Designing a minibinder for a Brevibacillus carrier domain

The target is a carrier domain-containing protein from Brevibacillus, possibly a single domain of it.

Target sequence: MGTTNSADYGLVIKNDLAEIIKSHYGQEVDPASISNDLDIIKQYNLDSIVIMELLVTIEKRFDIQIEDDELSSELVRTIHTVVTYIQSKKR

The site spans a helix bearing target residues I49, M52, E53, V56 and E59, and a neighboring loop running through D68 and L71. The binder has 78 residues.

Starting design: QLAAIRDFISSESYDDYESEEEFVDHILRRLRRAPLSPKQRRLVRIARIVHNLFYHPPNEEDIIRFLRSLIRLLARLN

Modelled complex:
């Protein structure tokens, strides 16, 4: 029984992403349908606005600060990459 | 101050700049100088980096839309 692990982080991020996509594009996305290895940028045609909101949401939810030199397209390309990054900041 | 920058973006002063990146850089510099809260300053920092990383060859409308959205998000962070 872990309170914070990669599976829990992944589901939280998927829920947040689905809500942001609905808010900005009006598109309904089932969070459970988002594979951890899916290229979410291409799949949902995310623009810089949605990515900004996702990053701010992640910082707030996980109480972390993303440094300038850590921001890259690879950071937000997949749910797996985001989760791995968050775990690295929590150590 | 955010309203003044929003109005500047809407004035289409874009023609005064050599490139879209110069225009974006100018707007971000004005935002950096504005009296922003720490959360707002973080959003401006993130916006600069996200723009540089994810923006494909932009046209004027895409740039204006991006900057307007940034101002809207900043106003919500208060």
């Amino acid at each position: 029984m872990g309170t914070t692990n990669s599976a829990d982080y992944g589901l939280v991020i998927k829920n947040d992403l689905a809500e942001i996509i609905k808010s900005h594009y009006g598109q309904e996305v089932d969070p459970a349908s988002i594979s951890n290895d899916l290229d979410i940028i291409k799949q949902y045609n995310l623009d810089s606005i949605v990515i900004m909101e996702l990053l701010v949401t992640i910082e707030k939810r996980f109480d972390i600060q993303i440094e300038d030199d850590e921001l890259s397209s690879e950071l937000v390309r997949t749910i797996h990459t985001v989760v791995t990054y968050i775990q690295s900041k929590k150590r | 101050q955010l309203a003044a920058i929003r109005d500047f973006i809407s004035s289409e002063s874009y023609d005064d700049y050599e490139s879209e990146e110069e225009f974006v850089d100018h707007i971000l510099r004005r935002l950096r100088r504005a009296p922003l809260s720490p959360k707002q300053r973080r959003l401006v920092r993130i916006a600069r980096i996200v723009h540089n990383l994810f923006y494909h060859p932009p046209n004027e409308e895409d740039i204006i839309r991006f900057l307007r959205s940034l101002i809207r998000l900043l106003a919500r962070l208060n």

All structures and outcomes here are computed, and none is measured. Each variant is compared with the current lead, the best design so far.

1. The starting design has no reliable pose, so binder S69, in helix 5, has no known partners. Should S69T be a priority to make? Result: Yes, predicted binding rises, and it becomes the current lead. T69 rests against target H24, I49 and M52. Its added methyl group probably suits this largely nonpolar patch.

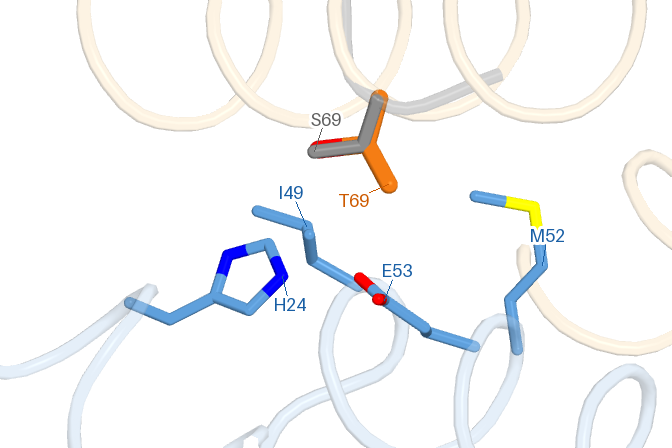
S69T near target H24, I49, M52 and E53, with the old side chain gray, the new one orange and target residues blue. Only one of the repeated predictions is pictured each time, with dashes for its possible hydrogen bonds; the text follows the consensus of the predictions, so the two can differ.

2. Binder R42, in helix 4, forms a salt bridge with target E59, lies against Q65 and hydrogen-bonds to the I66 backbone. Which ranks higher, R42A or the current lead? Result: The lead is predicted to bind more strongly. The variant has no dependable pose, probably because alanine can supply neither polar link.

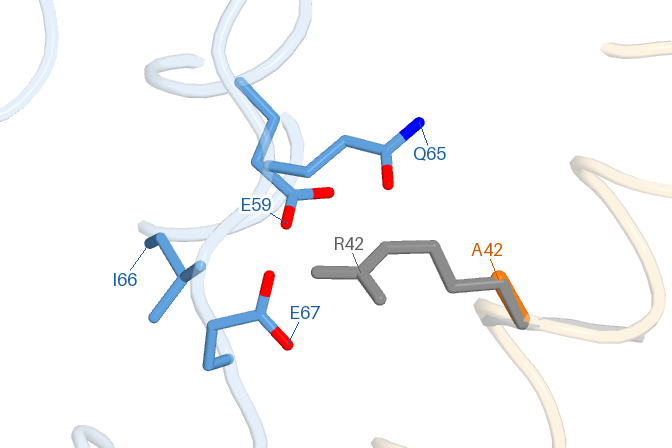
R42A overlaid on the earlier pose, near target E59, Q65 and I66.

3. Binder R42 pairs with target E59, while binder L70, in helix 5, touches target M52. Does R42Q with L70R make the binder stickier? Result: No, it is predicted to be far less sticky, with no trustworthy pose. Losing the salt bridge or putting a charge against methionine could each be responsible.

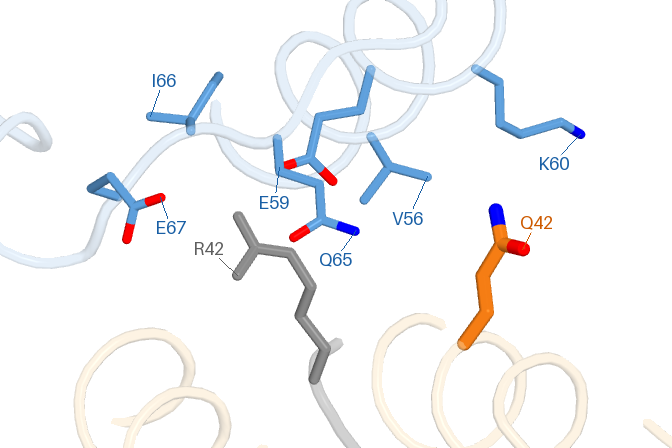
R42Q overlaid on the earlier pose, near target E59, Q65 and I66.

4. Binder R76, in helix 5, only grazes target E53. Does R76K bind more or less avidly? Result: About equally, by prediction, so R76 stays. Lysine brushes target K60 instead, suggesting that neither side chain contributes much.

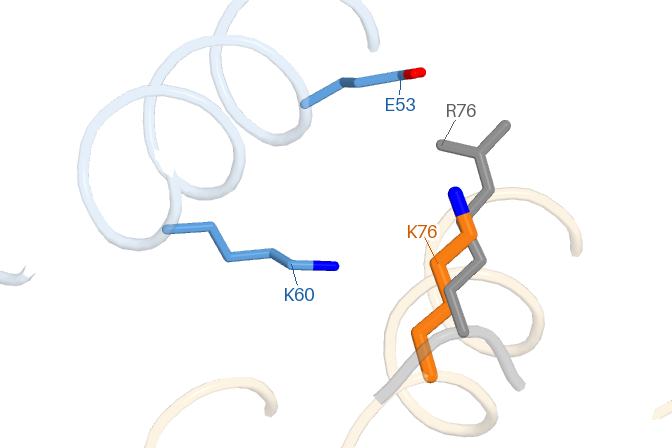
R76K near target E53 and K60.

5. In helix 4, binder R42 and R45 form salt bridges with target E59 and D68, respectively. Is R42I with R45S worth prioritizing? Result: No, predicted binding falls sharply, and no clear pose remains. Both positive charges facing this acidic stretch are gone, though their separate effects cannot be told from this variant.

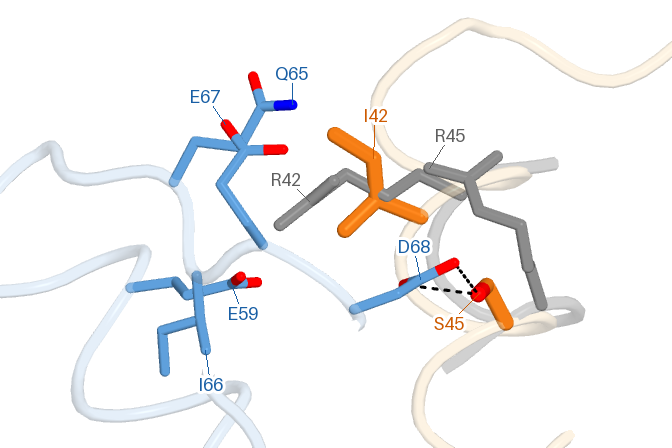
R42I and R45S near target E59, Q65, I66, E67 and D68.

6. Binder V50, in helix 4, sits against target S48, I51 and M52. How does V50I rank against the current lead? Result: The variant appears stronger in the prediction and becomes the lead. I50 keeps target S48 and M52 and trades I51 for L55. The longer side chain may fill this hydrophobic space better.

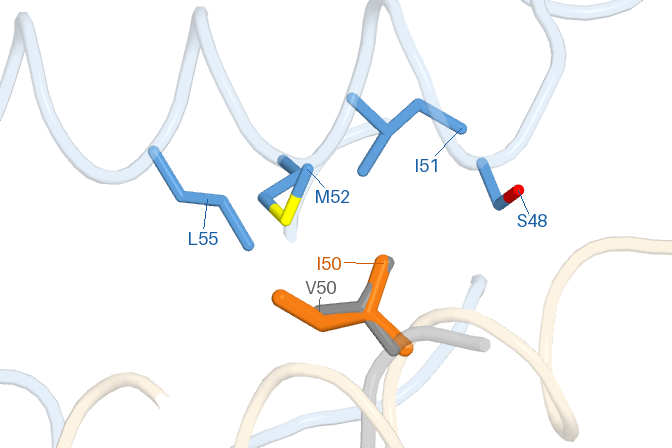
V50I near target S48, I51, M52 and L55.

7. Binder A47, in helix 4, skims target M52, and binder T69 meets target I49 and M52. Does A47W with T69R add stickiness? Result: No, the pair is predicted to be less sticky. W47 hydrogen-bonds to target S48 and touches I49 and M52, while R69 hydrogen-bonds to target H24 and forms a salt bridge with D47. However, binder positions 50 and 69 lose target M52, and binder L53 loses target L71. The bulkier pair may disturb the fit more than the new contacts repay.

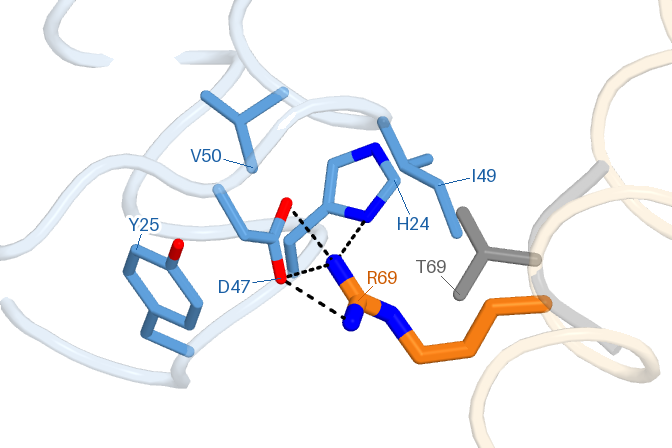
T69R, with the old binder overlaid on the new pose, near target H24, D47 and I49.

8. Binder L73, in helix 5, nestles against target M52, E53 and V56. Is L73V more or less avid? Result: Far less avid, by prediction, and without a settled pose. Valine is probably too short for this patch, and it also favors helices less than leucine does.

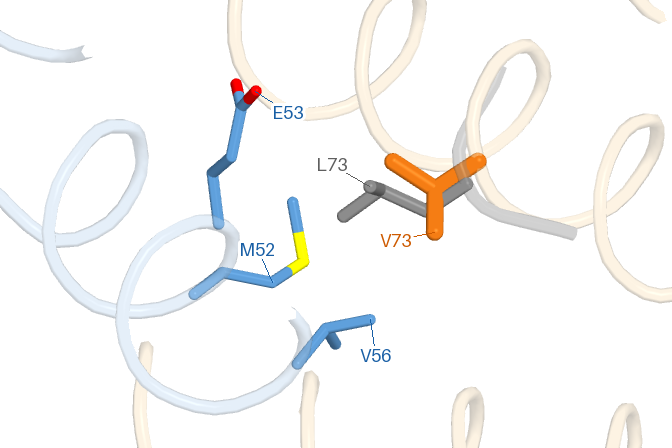
L73V overlaid on the earlier pose, near target M52, E53 and V56.

9. Binder R42 contacts target E59, Q65 and I66. Should R42I alone be a priority? Result: No, predicted binding drops steeply, and the binder cannot be reliably placed. This substitution is damaging even with R45 intact, which suggests that nonpolar bulk cannot replace arginine's charge and hydrogen bonding.

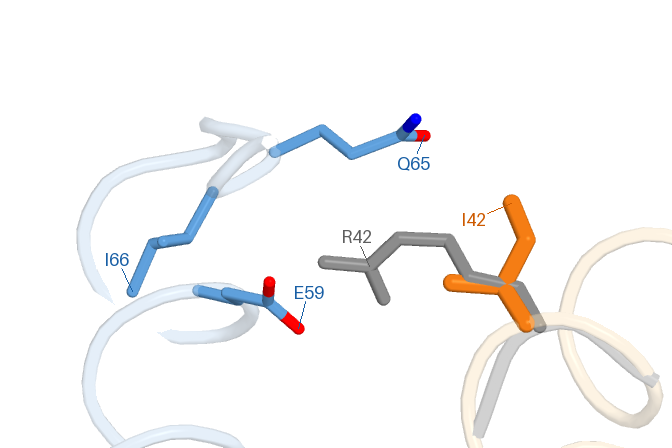
R42I overlaid on the earlier pose, near target E59, Q65 and I66.

10. Binder L53, in helix 4, leans on target L71 and S72, and binder L70 on target M52. Which is stronger, L53M with L70D or the current lead? Result: The lead, by a wide predicted margin. The variant has no credible pose. Aspartate against methionine is a plausible cause, but L53M is not tested separately.

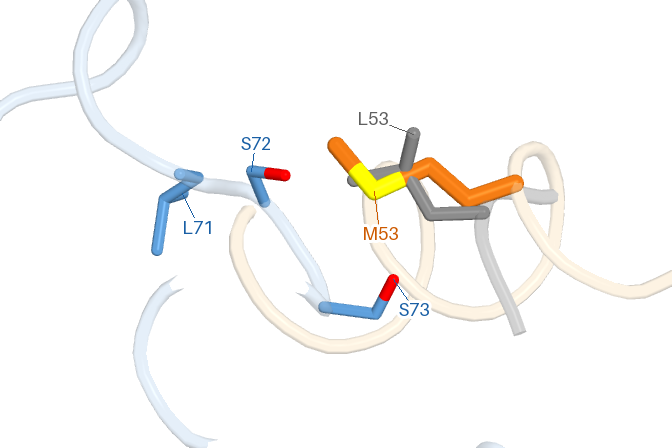
L53M near target L71, S72 and S73.

11. Binder L73 covers target M52, E53 and V56. Does L73W make the binder stickier? Result: No, it is predicted to be less sticky. Tryptophan keeps target M52 and E53 but misses V56. Binder T69 and L70 lose target M52, although binder A47 gains it. The large ring seems to unsettle its neighbors.

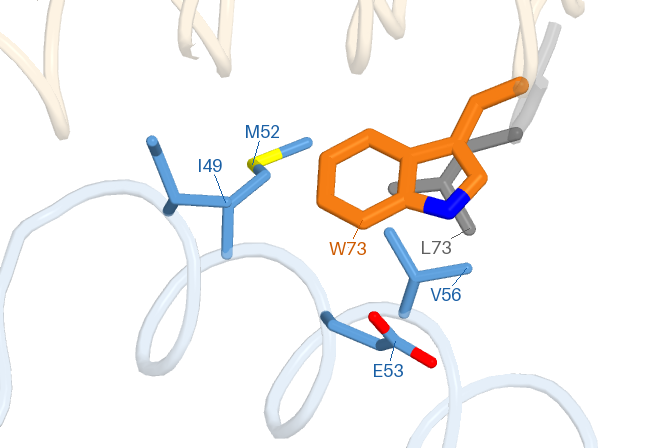
L73W near target I49, M52, E53 and V56.

12. Binder L73 touches acidic E53 as well as nonpolar M52 and V56 on the target. Is L73K more or less avid? Result: Much less avid, by prediction, with no reliable pose. Any attraction to E53 apparently fails to offset placing a charge on the hydrophobic patch.

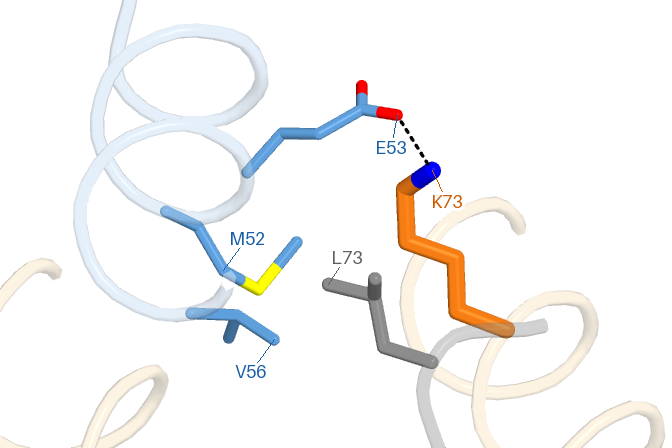
L73K near target M52, E53 and V56.

13. In the current lead, which now carries I50, binder R76 lies near the like charge of target K60. Does R76K deserve priority here? Result: Not particularly, as predicted binding is essentially unchanged, and R76 stays. K76 has no lasting target contact, and a new salt bridge between binder R65 and target D47 brings no evident gain.

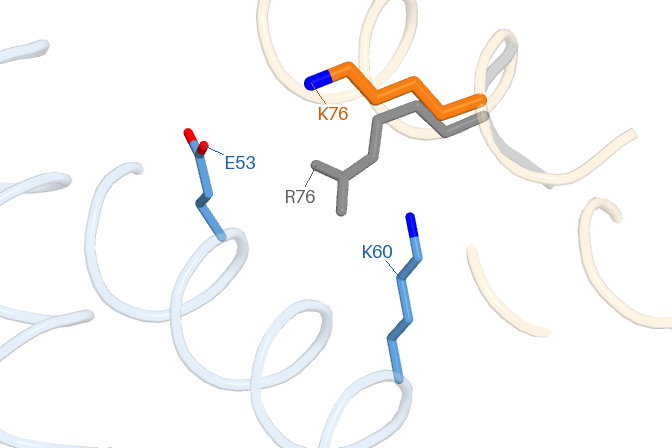
R76K near target E53 and K60.

14. Binder R45 forms a salt bridge with target D68. How does R45L rank against the current lead? Result: The lead is predicted to bind far more strongly, and the variant has no dependable pose. Leucine cannot pair with aspartate, so the charge at 45 probably matters in its own right.

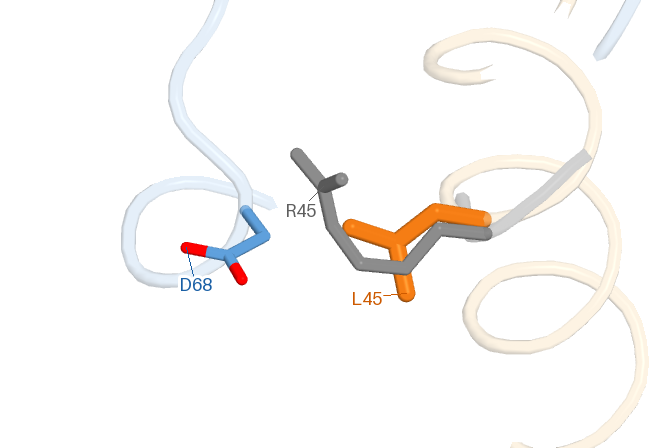
R45L near target D68.

15. Binder I46, in helix 4, touches target L71, while binder Y55, in a loop, has no consistent target contact. Does I46L with Y55S add stickiness? Result: Yes, the pair is predicted to be far stickier and becomes the current lead. L46 lightly touches target E59, I66, D68 and L71, S55 grazes target S48, and binder I50 gains target L71. Helix 4 may sit better, but these modest changes neither explain so large a gain nor show which substitution drives it.

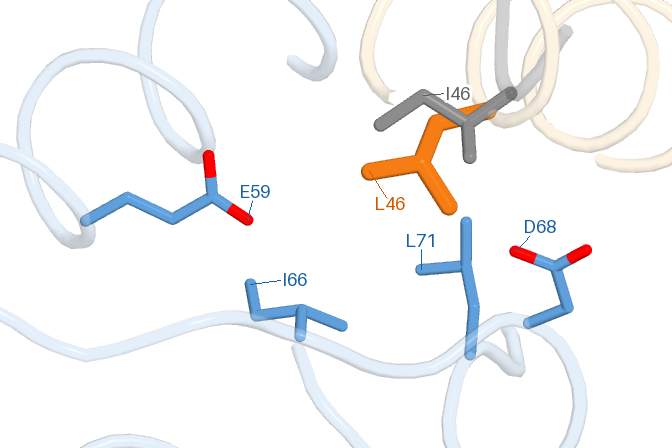
I46L near target E59, I66, D68 and L71.

16. Binder E12, in helix 2, makes no steady contact with the target. Is E12Q more or less avid? Result: Predicted avidity is about the same, so E12 stays. Q12 also lies clear of the target, which probably explains the indifference.

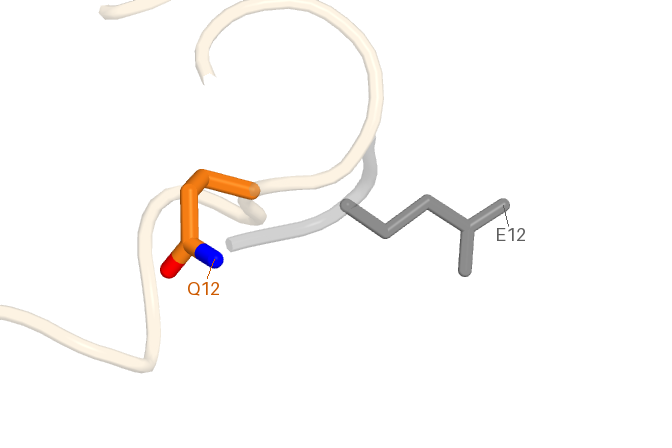
E12Q, with no target residue close enough to draw.

17. Binder D16, in helix 2, has no regular target partner, and binder I49, in helix 4, rests on target D68 and L71. Should D16A with I49R be prioritized? Result: Yes, predicted binding rises, and this becomes the current lead. A16 stays off the interface, while R49 keeps both contacts and adds a hydrogen bond to the target L71 backbone. Binder R45 now bridges to target E67 and lies against D68, and binder L46 settles on target L71. Both substitutions make the binder more positive, which may suit the acidic loop, but neither is tested alone.

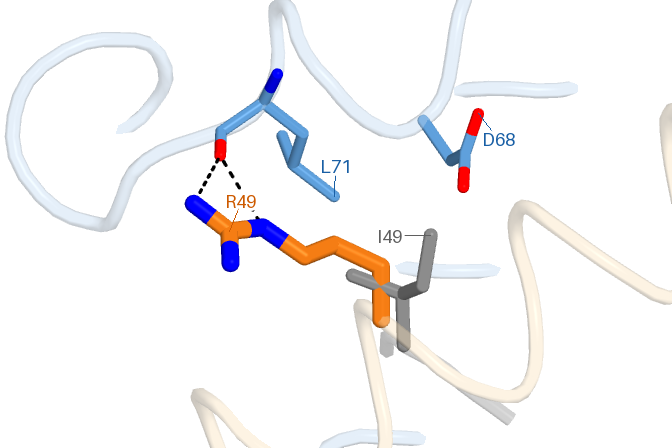
I49R near target D68 and L71.

The best design overall carries D16A, I46L, I49R, V50I, Y55S and S69T. It has a confidently modelled interface and is predicted to bind far better than the start.

Final design: QLAAIRDFISSESYDAYESEEEFVDHILRRLRRAPLSPKQRRLVRLARRIHNLFSHPPNEEDIIRFLRTLIRLLARLN

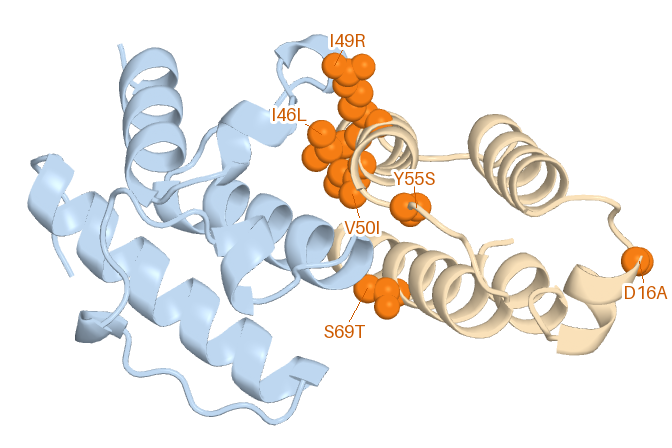
The final complex, with the target pale blue, the binder pale orange and side chains that differ from the start as orange spheres.

What does this target want from a binder? The predictions favor positive charge along its acidic edge, supplied by helix 4: binder R42 facing target E59, and binder R45 facing target E67 and D68. Binder R49 also fits here, with its benefit seen only alongside D16A.

They also favor closely fitted, mostly nonpolar side chains around target M52: isoleucine at binder position 50, threonine at 69 and leucine at 73. Binder F66 and L70 share that patch, while binder L46 and L53 cover target L71. At the margins, binder F54 meets target I51 and V76, and binder R72 pairs with target E53, though neither is varied.

The predictions argue against removing the charge at binder 42 or 45, and against a smaller, bulkier or charged residue at 73. Charge at 70 and extra bulk at 47 and 69 look unfavorable too, although that evidence comes only from paired substitutions. The conservative changes tried at binder 12 and 76 make little predicted difference.